# Mutating a minibinder against a Streptomyces RICIN domain

The target was a RICIN domain-containing protein from Streptomyces.

Target sequence: MEHTPPLTRVLIKNNTNGTCVDIPGYSSGRPDTEVHHFTCNNTSGDNQLWNVEKRYNSAGPGGAPLYQIRNVMDSMCLDLPGNHGVGEATMVTEYPCNGTTGDNQLWWLDKQADGKYWIRNFASNNQCLDSYSNSETERQLLIWPCAPESQNNHEWIFTRS

Starting binder, a 93-residue minibinder: GEEEKRKIVEELAKQLNPLEREAFEAIAEWVIPRFKGRKPFVIFLNRIIYRLAYKGGITEEELRRIYKSFLGGDEEDFQRFYSKVKDYIERAR

Structure prediction before any mutation:
């Protein structure tokens, strides 16, 4: 039986580039819209604060718990568009939290040897939450195969606000 | 190479209805020789699929932003690209 309490009101910060998972204003309250990574801030708007909420105790790989990752500001969950599983490079979105094992909203935390986390999507072949930037204004979150050689883009820490 | 990029396009296109696929393939044909790396190419294609398949189509402004973000270029470069694909995009709406 797993008893780790859920992480509440945390920043989800990329270990390498230092940005945080962020709901841009034009996505707030709008289902199936994009989620970005952006300069971390602890503003009262709560758009970078997340609750990592356990939905299943041991349904993940190797008996890992599965979580929904809910935004404090608009109460929606990190999600992926389309049906249950999606392929690499699919853009991360937010969607009303629904909590089923078949949904693209279920994630598990794969703690690495250095204590940081790969945040892996259960329905999408356990691919990693990955940060990508192609310009100063394009701060994309997507899923990508997890690997040590690419972990700079998908290694995360949880920081209390 | 370009052969691998065409295989990626073919596989990703399976998510699309016939008119969406025509638009996607027109866009892909233009950009295949212009991408140097696999990761940015696949990300670009997925940004296009997202709009075509899940958002009811892609506007000129959205496509301009996506194109320039990945491939750069000035407005004249974008307009040459857009002139090749716009009719396909309109038919896919």
């Amino acid at each position: 039986m797993e008893h780790t309490p859920p992480l509440t009101r945390v920043l989800i910060k990329n270990n390498t580039n230092g940005t945080c998972v962020d709901i841009p204003g034009y996505s707030s309250g709008r289902p199936d819209t994009e989620v970005h990574h952006f300069t971390c801030n602890n503003t009262s708007g709560d758009n970078q604060l997340w609750n990592v909420e356990k939905r299943y105790n041991s349904a993940g790989p190797g008996g890992a718990p599965l979580y929904q990752i809910r935004n404090v500001m608009d109460s929606m969950c990190l999600d992926l568009p389309g049906n249950h599983g999606v392929g690499e490079a699919t853009m991360v979105t937010e969607y009303p939290c629904n909590g089923t094992t078949g949904d693209n909203q279920l994630w598990w935390l794969d703690k690495q040897a250095d204590g940081k986390y790969w945040i892996r999507n259960f329905a999408s072949n356990n691919q990693c939450l990955d940060s990508y930037s192609n310009s100063e204004t394009e701060r994309q979150l997507l899923i990508w195969p997890c690997a040590p050689e690419s972990q700079n883009n998908h290694e995360w820490i949880f920081t209390r606000s | 190479g370009e052969e691998e990029k065409r295989k990626i396009v073919e596989e990703l296109a399976k998510q699309l209805n016939p008119l969406e696929r025509e638009a996607f393939e027109a866009i892909a044909e233009w950009v295949i020789p212009r991408f140097k790396g696999r990761k940015p190419f696949v990300i670009f294609l997925n940004r296009i699929i997202y709009r075509l398949a899940y958002k009811g189509g892609i506007t000129e402004e959205e496509l301009r932003r996506i194109y320039k973000s990945f491939l750069g270029g000035d407005e004249e470069d974008f307009q040459r690209f857009y002139s090749k694909v716009k009719d396909y995009i309109e038919r896919a709406r």

All structures and effects on binding described here were computed, and none has been tested at the bench.

## The basic pair on helix 3

The first round changed the binder's Lys39 to Trp. The lysine had formed a salt bridge with the target's Asp130 and lain against its Trp144. The variant was dropped, as it was predicted to bind far worse. No reliable bound arrangement emerged, plausibly because the bulky, neutral indole left Asp130 without its partner.

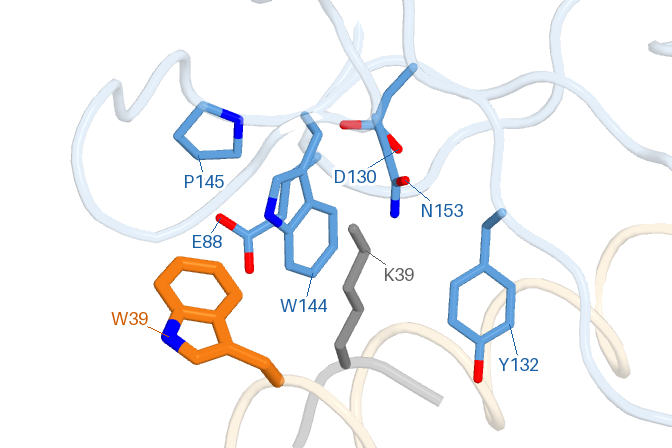
Lys39 to Trp near the target's Asp130, Tyr132 and Trp144, with the old side chain gray, the new one orange and target residues blue. Throughout, dashed lines are the polar contacts of just the one model drawn; some don't hold up in repeat predictions, and the text doesn't count them.

Next came Arg38 to Ile, at a binder residue that had paired with the target's Glu88. The modeled hold on the target was much weaker, and the binder could not be placed with confidence. A short hydrocarbon side chain presumably had no way to replace the salt bridge.

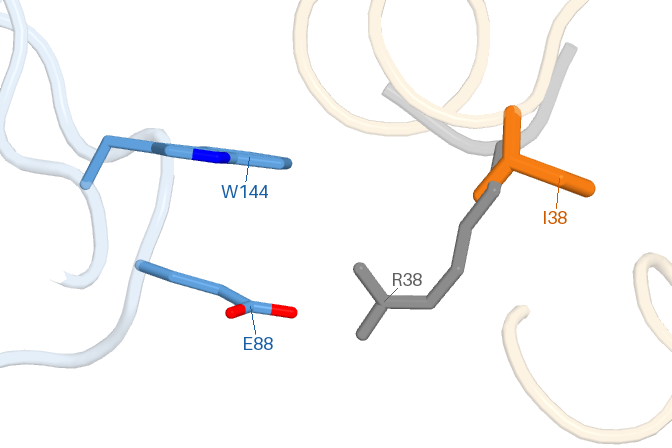
Arg38 to Ile, with the target's Glu88 and Trp144.

Arg38 to Gln altered the same partner of Glu88. This was expected to weaken binding, though less severely than isoleucine. The complex was again uncertain, suggesting that a polar side chain was an inadequate substitute for a positive charge.

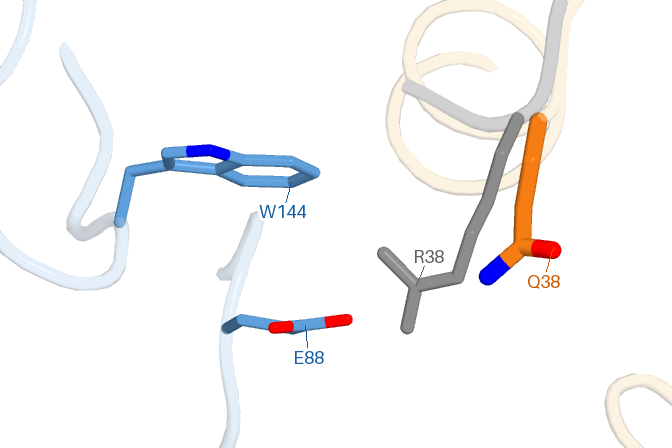
Arg38 to Gln beside the target's Glu88 and Trp144.

## Around the target's Tyr132, Asp130 and Glu138

On the binder's helix 4, Phe70 to Met replaced a ring that had rested on the target's Tyr132 and Asn134. The mutation loosened predicted binding and left no trustworthy model of the complex. A flexible methionine may have covered that surface less well than a flat ring.

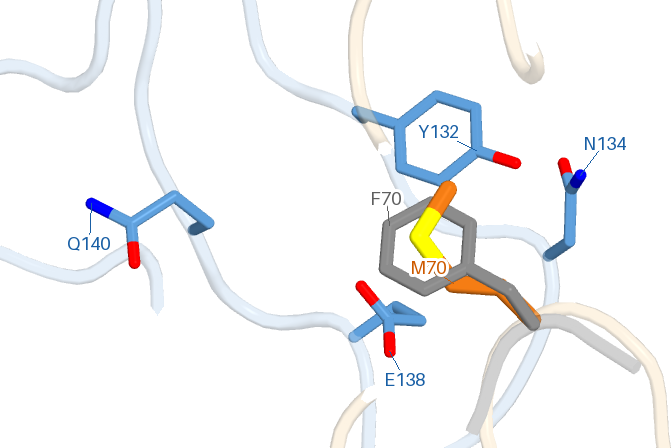
Phe70 to Met, with the target's Tyr132, Asn134 and Glu138.

Lys39 to Val returned to the binder's contact with Asp130 and Trp144. Bearing valine, the binder was predicted to bind much less strongly. Its placement was unresolved, but valine lacks both the charge and the reach of lysine, so trouble here was probably not just a matter of bulk.

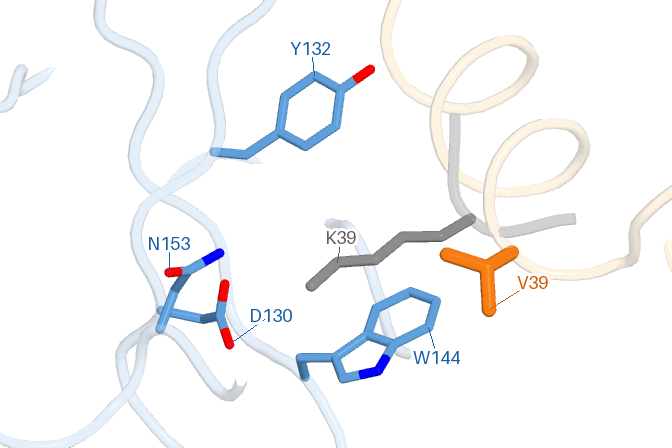
Lys39 to Val near the target's Asp130, Tyr132 and Trp144.

Arg47 to Phe changed a helix 3 residue that had leaned on the target's Met91 and formed a salt bridge with its Glu138. The computed affinity came out far behind that of the working design, still the starting sequence. No dependable complex was obtained. A phenyl ring might suit methionine, but it likely made a poor neighbor for the carboxylate.

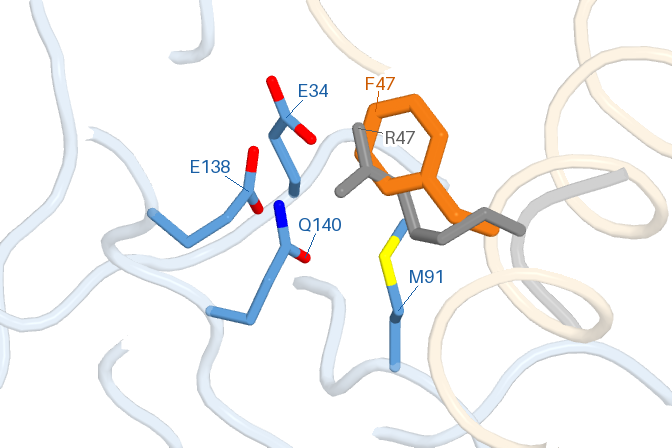
Arg47 to Phe among the target's Glu34, Met91, Glu138 and Gln140.

The binder's Ile43, nestled against the target's Ala89, Tyr132 and Leu142, was then changed to Tyr. This variant was predicted to bind worse and was set aside. The binding mode was uncertain; perhaps tyrosine was too large or too polar for this mostly nonpolar patch.

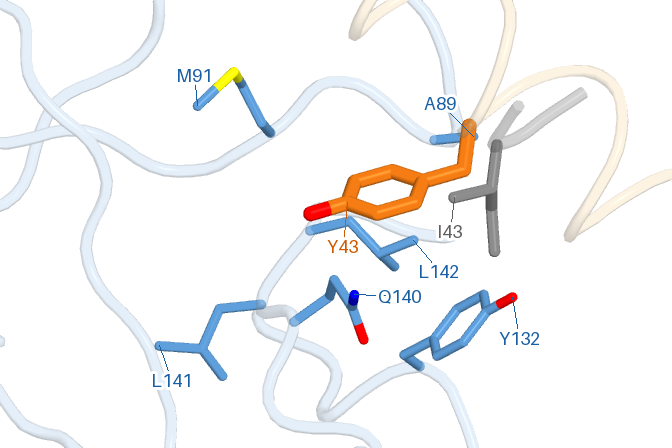
Ile43 to Tyr, with the target's Ala89, Tyr132 and Leu142.

Lys39 to Phe put a benzene ring in place of the amine that had met Asp130 beside Trp144. The predicted hold was much weaker, with no convincing docked structure. Any stacking on the nearby target rings apparently could not repay the lost charge.

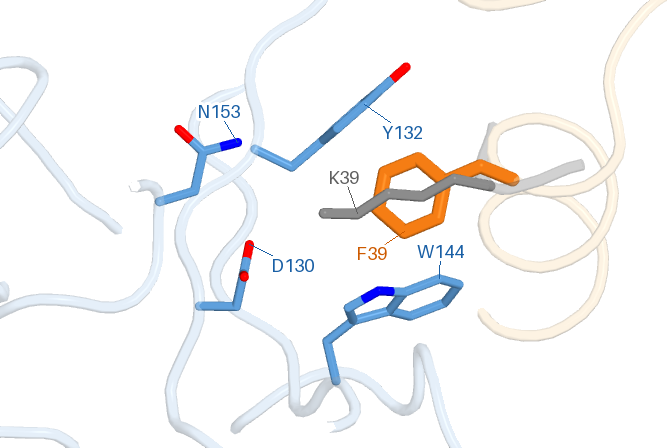
Lys39 to Phe beside the target's Asp130, Tyr132 and Trp144.

Lys39 to Met exchanged that same link to Asp130 and Trp144 for a similarly shaped, neutral chain. Binding was expected to be weaker, although by less than with Trp, Val or Phe. The complex remained ill-defined. Methionine may have mimicked the lysine's aliphatic stem while missing its salt bridge.

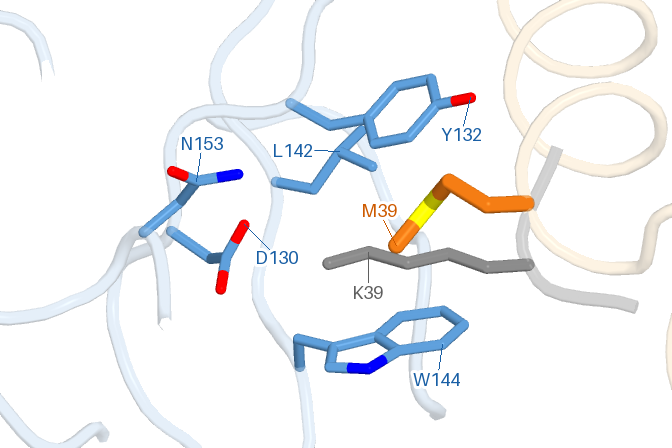
Lys39 to Met, with the target's Asp130, Leu142 and Trp144.

## The target loop around Ala89

Asn46 to Gln lengthened a helix 3 side chain that had touched only the target's Ala89. The mutation greatly tightened predicted binding, and the variant became the working design. Gln46 kept the Ala89 contact, reached the target's Thr90 and hydrogen-bonded to the backbone of its Glu88. Elsewhere, the binder's Ser69 gained a hydrogen bond to the target's Asn134. The extra methylene probably brought the amide within reach of the loop backbone.

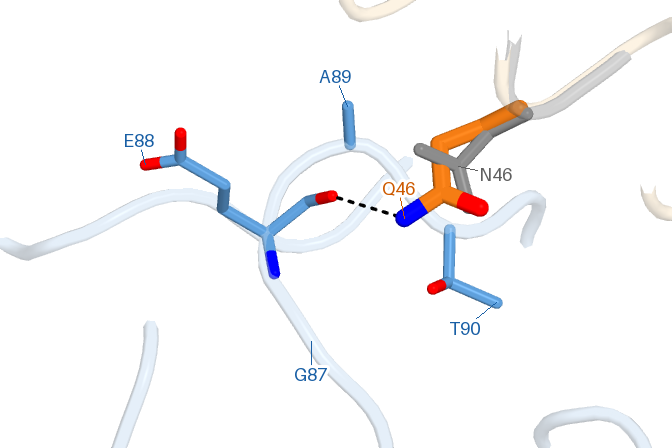
Asn46 to Gln against the target's Glu88, Ala89 and Thr90.

## Beside the target's Tyr132

With Gln46 in place, the next round made Lys39 to Ile. The lysine was still paired with Asp130 and now lay against both Tyr132 and Trp144. The substituted binder was predicted to bind far less strongly and could not be positioned reliably. The improved loop contact evidently did not make the charge at 39 dispensable.

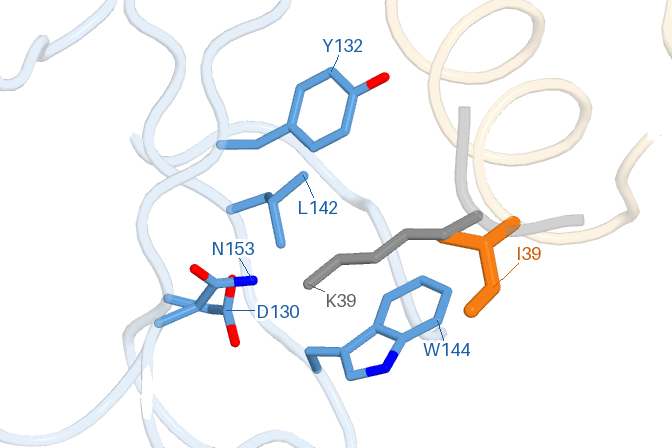
Lys39 to Ile near the target's Asp130, Tyr132 and Trp144.

Pro40 to Met altered a helix 3 residue that had sat against the target's Tyr132. Its computed affinity fell well behind the working design's. Methionine still touched Tyr132, but other binder contacts disappeared: Arg47's hydrogen bond to the target's Gln140, Lys55's to the backbone of its Asp32, and Phe70's packing on Asn134. The local contact did not explain this; losing proline's rigidity may have shifted how the helix sat.

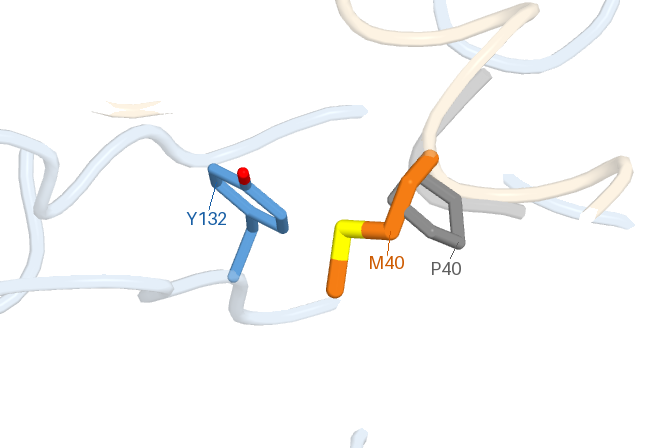
Pro40 to Met beside the target's Tyr132.

## The target's Asp32 and Pro81 patch

Tyr50 to Lys replaced a binder side chain that had hydrogen-bonded to the backbone of Asp32 and covered the target's Pro81, Met91 and Thr93. The variant was predicted to bind far worse and was discarded. Lys50 found a salt bridge with the target's Glu34, and Ser69 gained a hydrogen bond to Glu138, but the tyrosine's contacts were gone. So were the Arg47 and Lys55 hydrogen bonds to Gln140 and Asp32, along with the contact between the binder's Tyr54 and Pro81. The new ion pair was likely a poor trade for a well-seated ring.

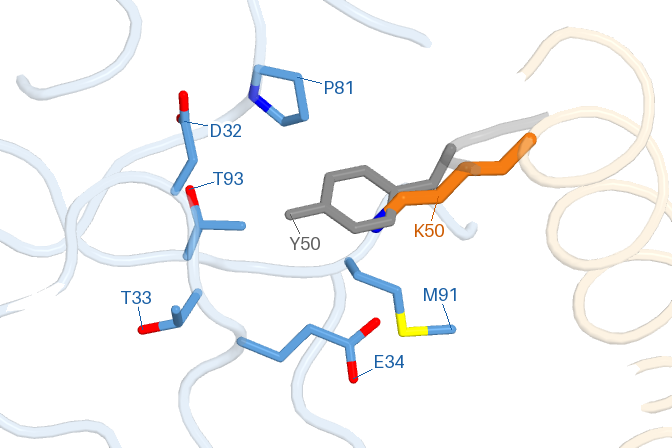
Tyr50 to Lys among the target's Asp32, Glu34, Pro81, Met91 and Thr93.

## The target's Asp130 site and Ala89 loop

Lys39 to Arg again changed the binder residue linking Asp130, Tyr132 and Trp144. The modeled hold on the target was stronger, and this variant, carrying Gln46 as well, became the working design. Arg39 gave up the Tyr132 contact but retained the salt bridge and the packing on Trp144, and added a hydrogen bond to the backbone of the target's Ser131. Its guanidinium probably helped by preserving the charge that the other replacements lacked while offering more donors.

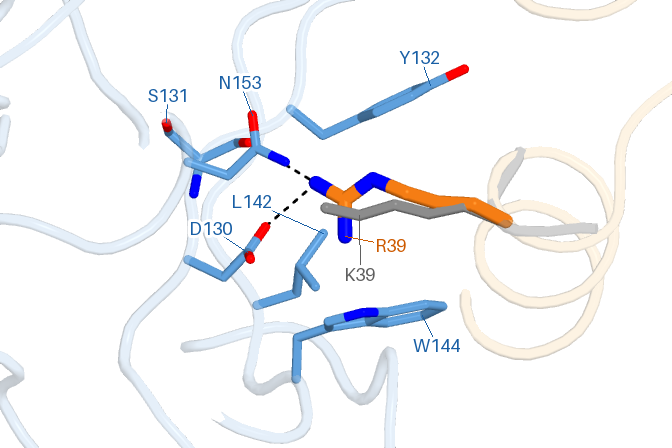
Arg39 in place of Lys39, with the target's Asp130, Ser131 and Trp144.

Gln46 to Phe changed a binder residue that packed against Ala89 and Thr90 and, by then, hydrogen-bonded to both Thr90 and the Glu88 backbone. This was expected to make binding much weaker, and it was not kept. Phe46 touched Glu88 and Ala89 but made no hydrogen bonds, and the binder's Tyr54 lost contact with the target's Gly82. Taken with asparagine, this suggested that the loop needed polarity as well as reach.

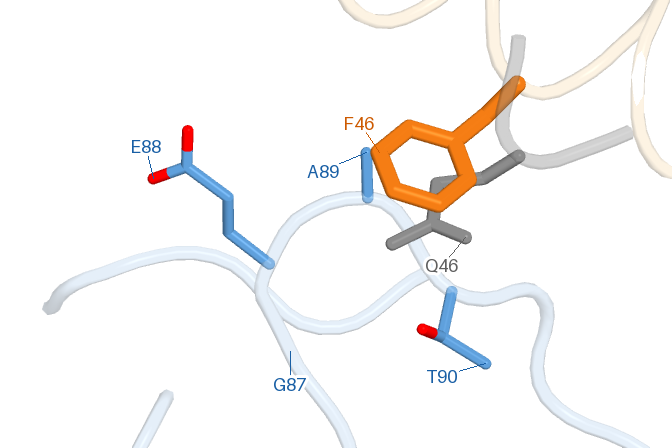
Gln46 to Phe against the target's Glu88, Ala89 and Thr90.

## What this target wants from a binder

The best design carried Asn46 to Gln and Lys39 to Arg. It was predicted to bind far better than the starting binder, through a confidently modeled interface.

Final sequence: GEEEKRKIVEELAKQLNPLEREAFEAIAEWVIPRFKGRRPFVIFLQRIIYRLAYKGGITEEELRRIYKSFLGGDEEDFQRFYSKVKDYIERAR

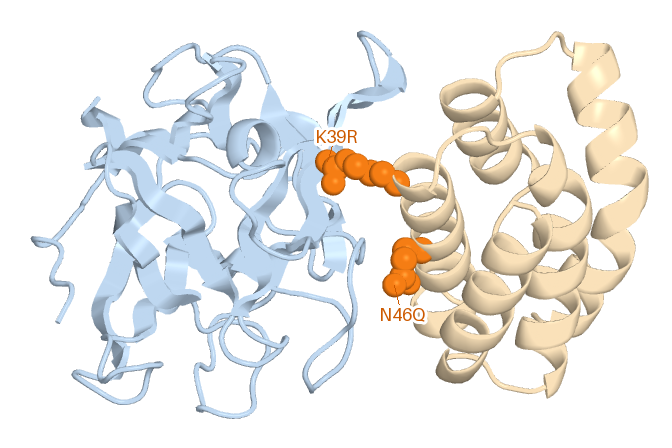
The whole final complex, with the target pale blue, the binder pale orange and the side chains that differ from the start as orange spheres.

The predictions favored long, positive side chains on helix 3 facing the target's carboxylates: Arg38 for Glu88, Arg39 for Asp130, and Arg47 for Glu138 and, in the final model, Glu34. At binder position 46 they favored glutamine, whose amide could reach the Glu88 backbone and Thr90.

Shape appeared to matter around these polar anchors. The models preferred the binder's Ile43 against the target's Tyr132 and Leu142, Pro40 and Phe70 near Tyr132, and Tyr50 across Pro81, Met91 and Thr93, though each faced only one alternative. The binder's Val42, Tyr54 and Ser69 also touched the target but were never varied.

The predictions argued against neutralizing binder positions 38, 39 or 47, even with target aromatics nearby, against trading the amide at 46 for a phenyl ring, and against giving up Tyr50 for a salt bridge. Both predicted gains came from conservative mutations that kept a side chain's chemistry and extended it to the target's backbone.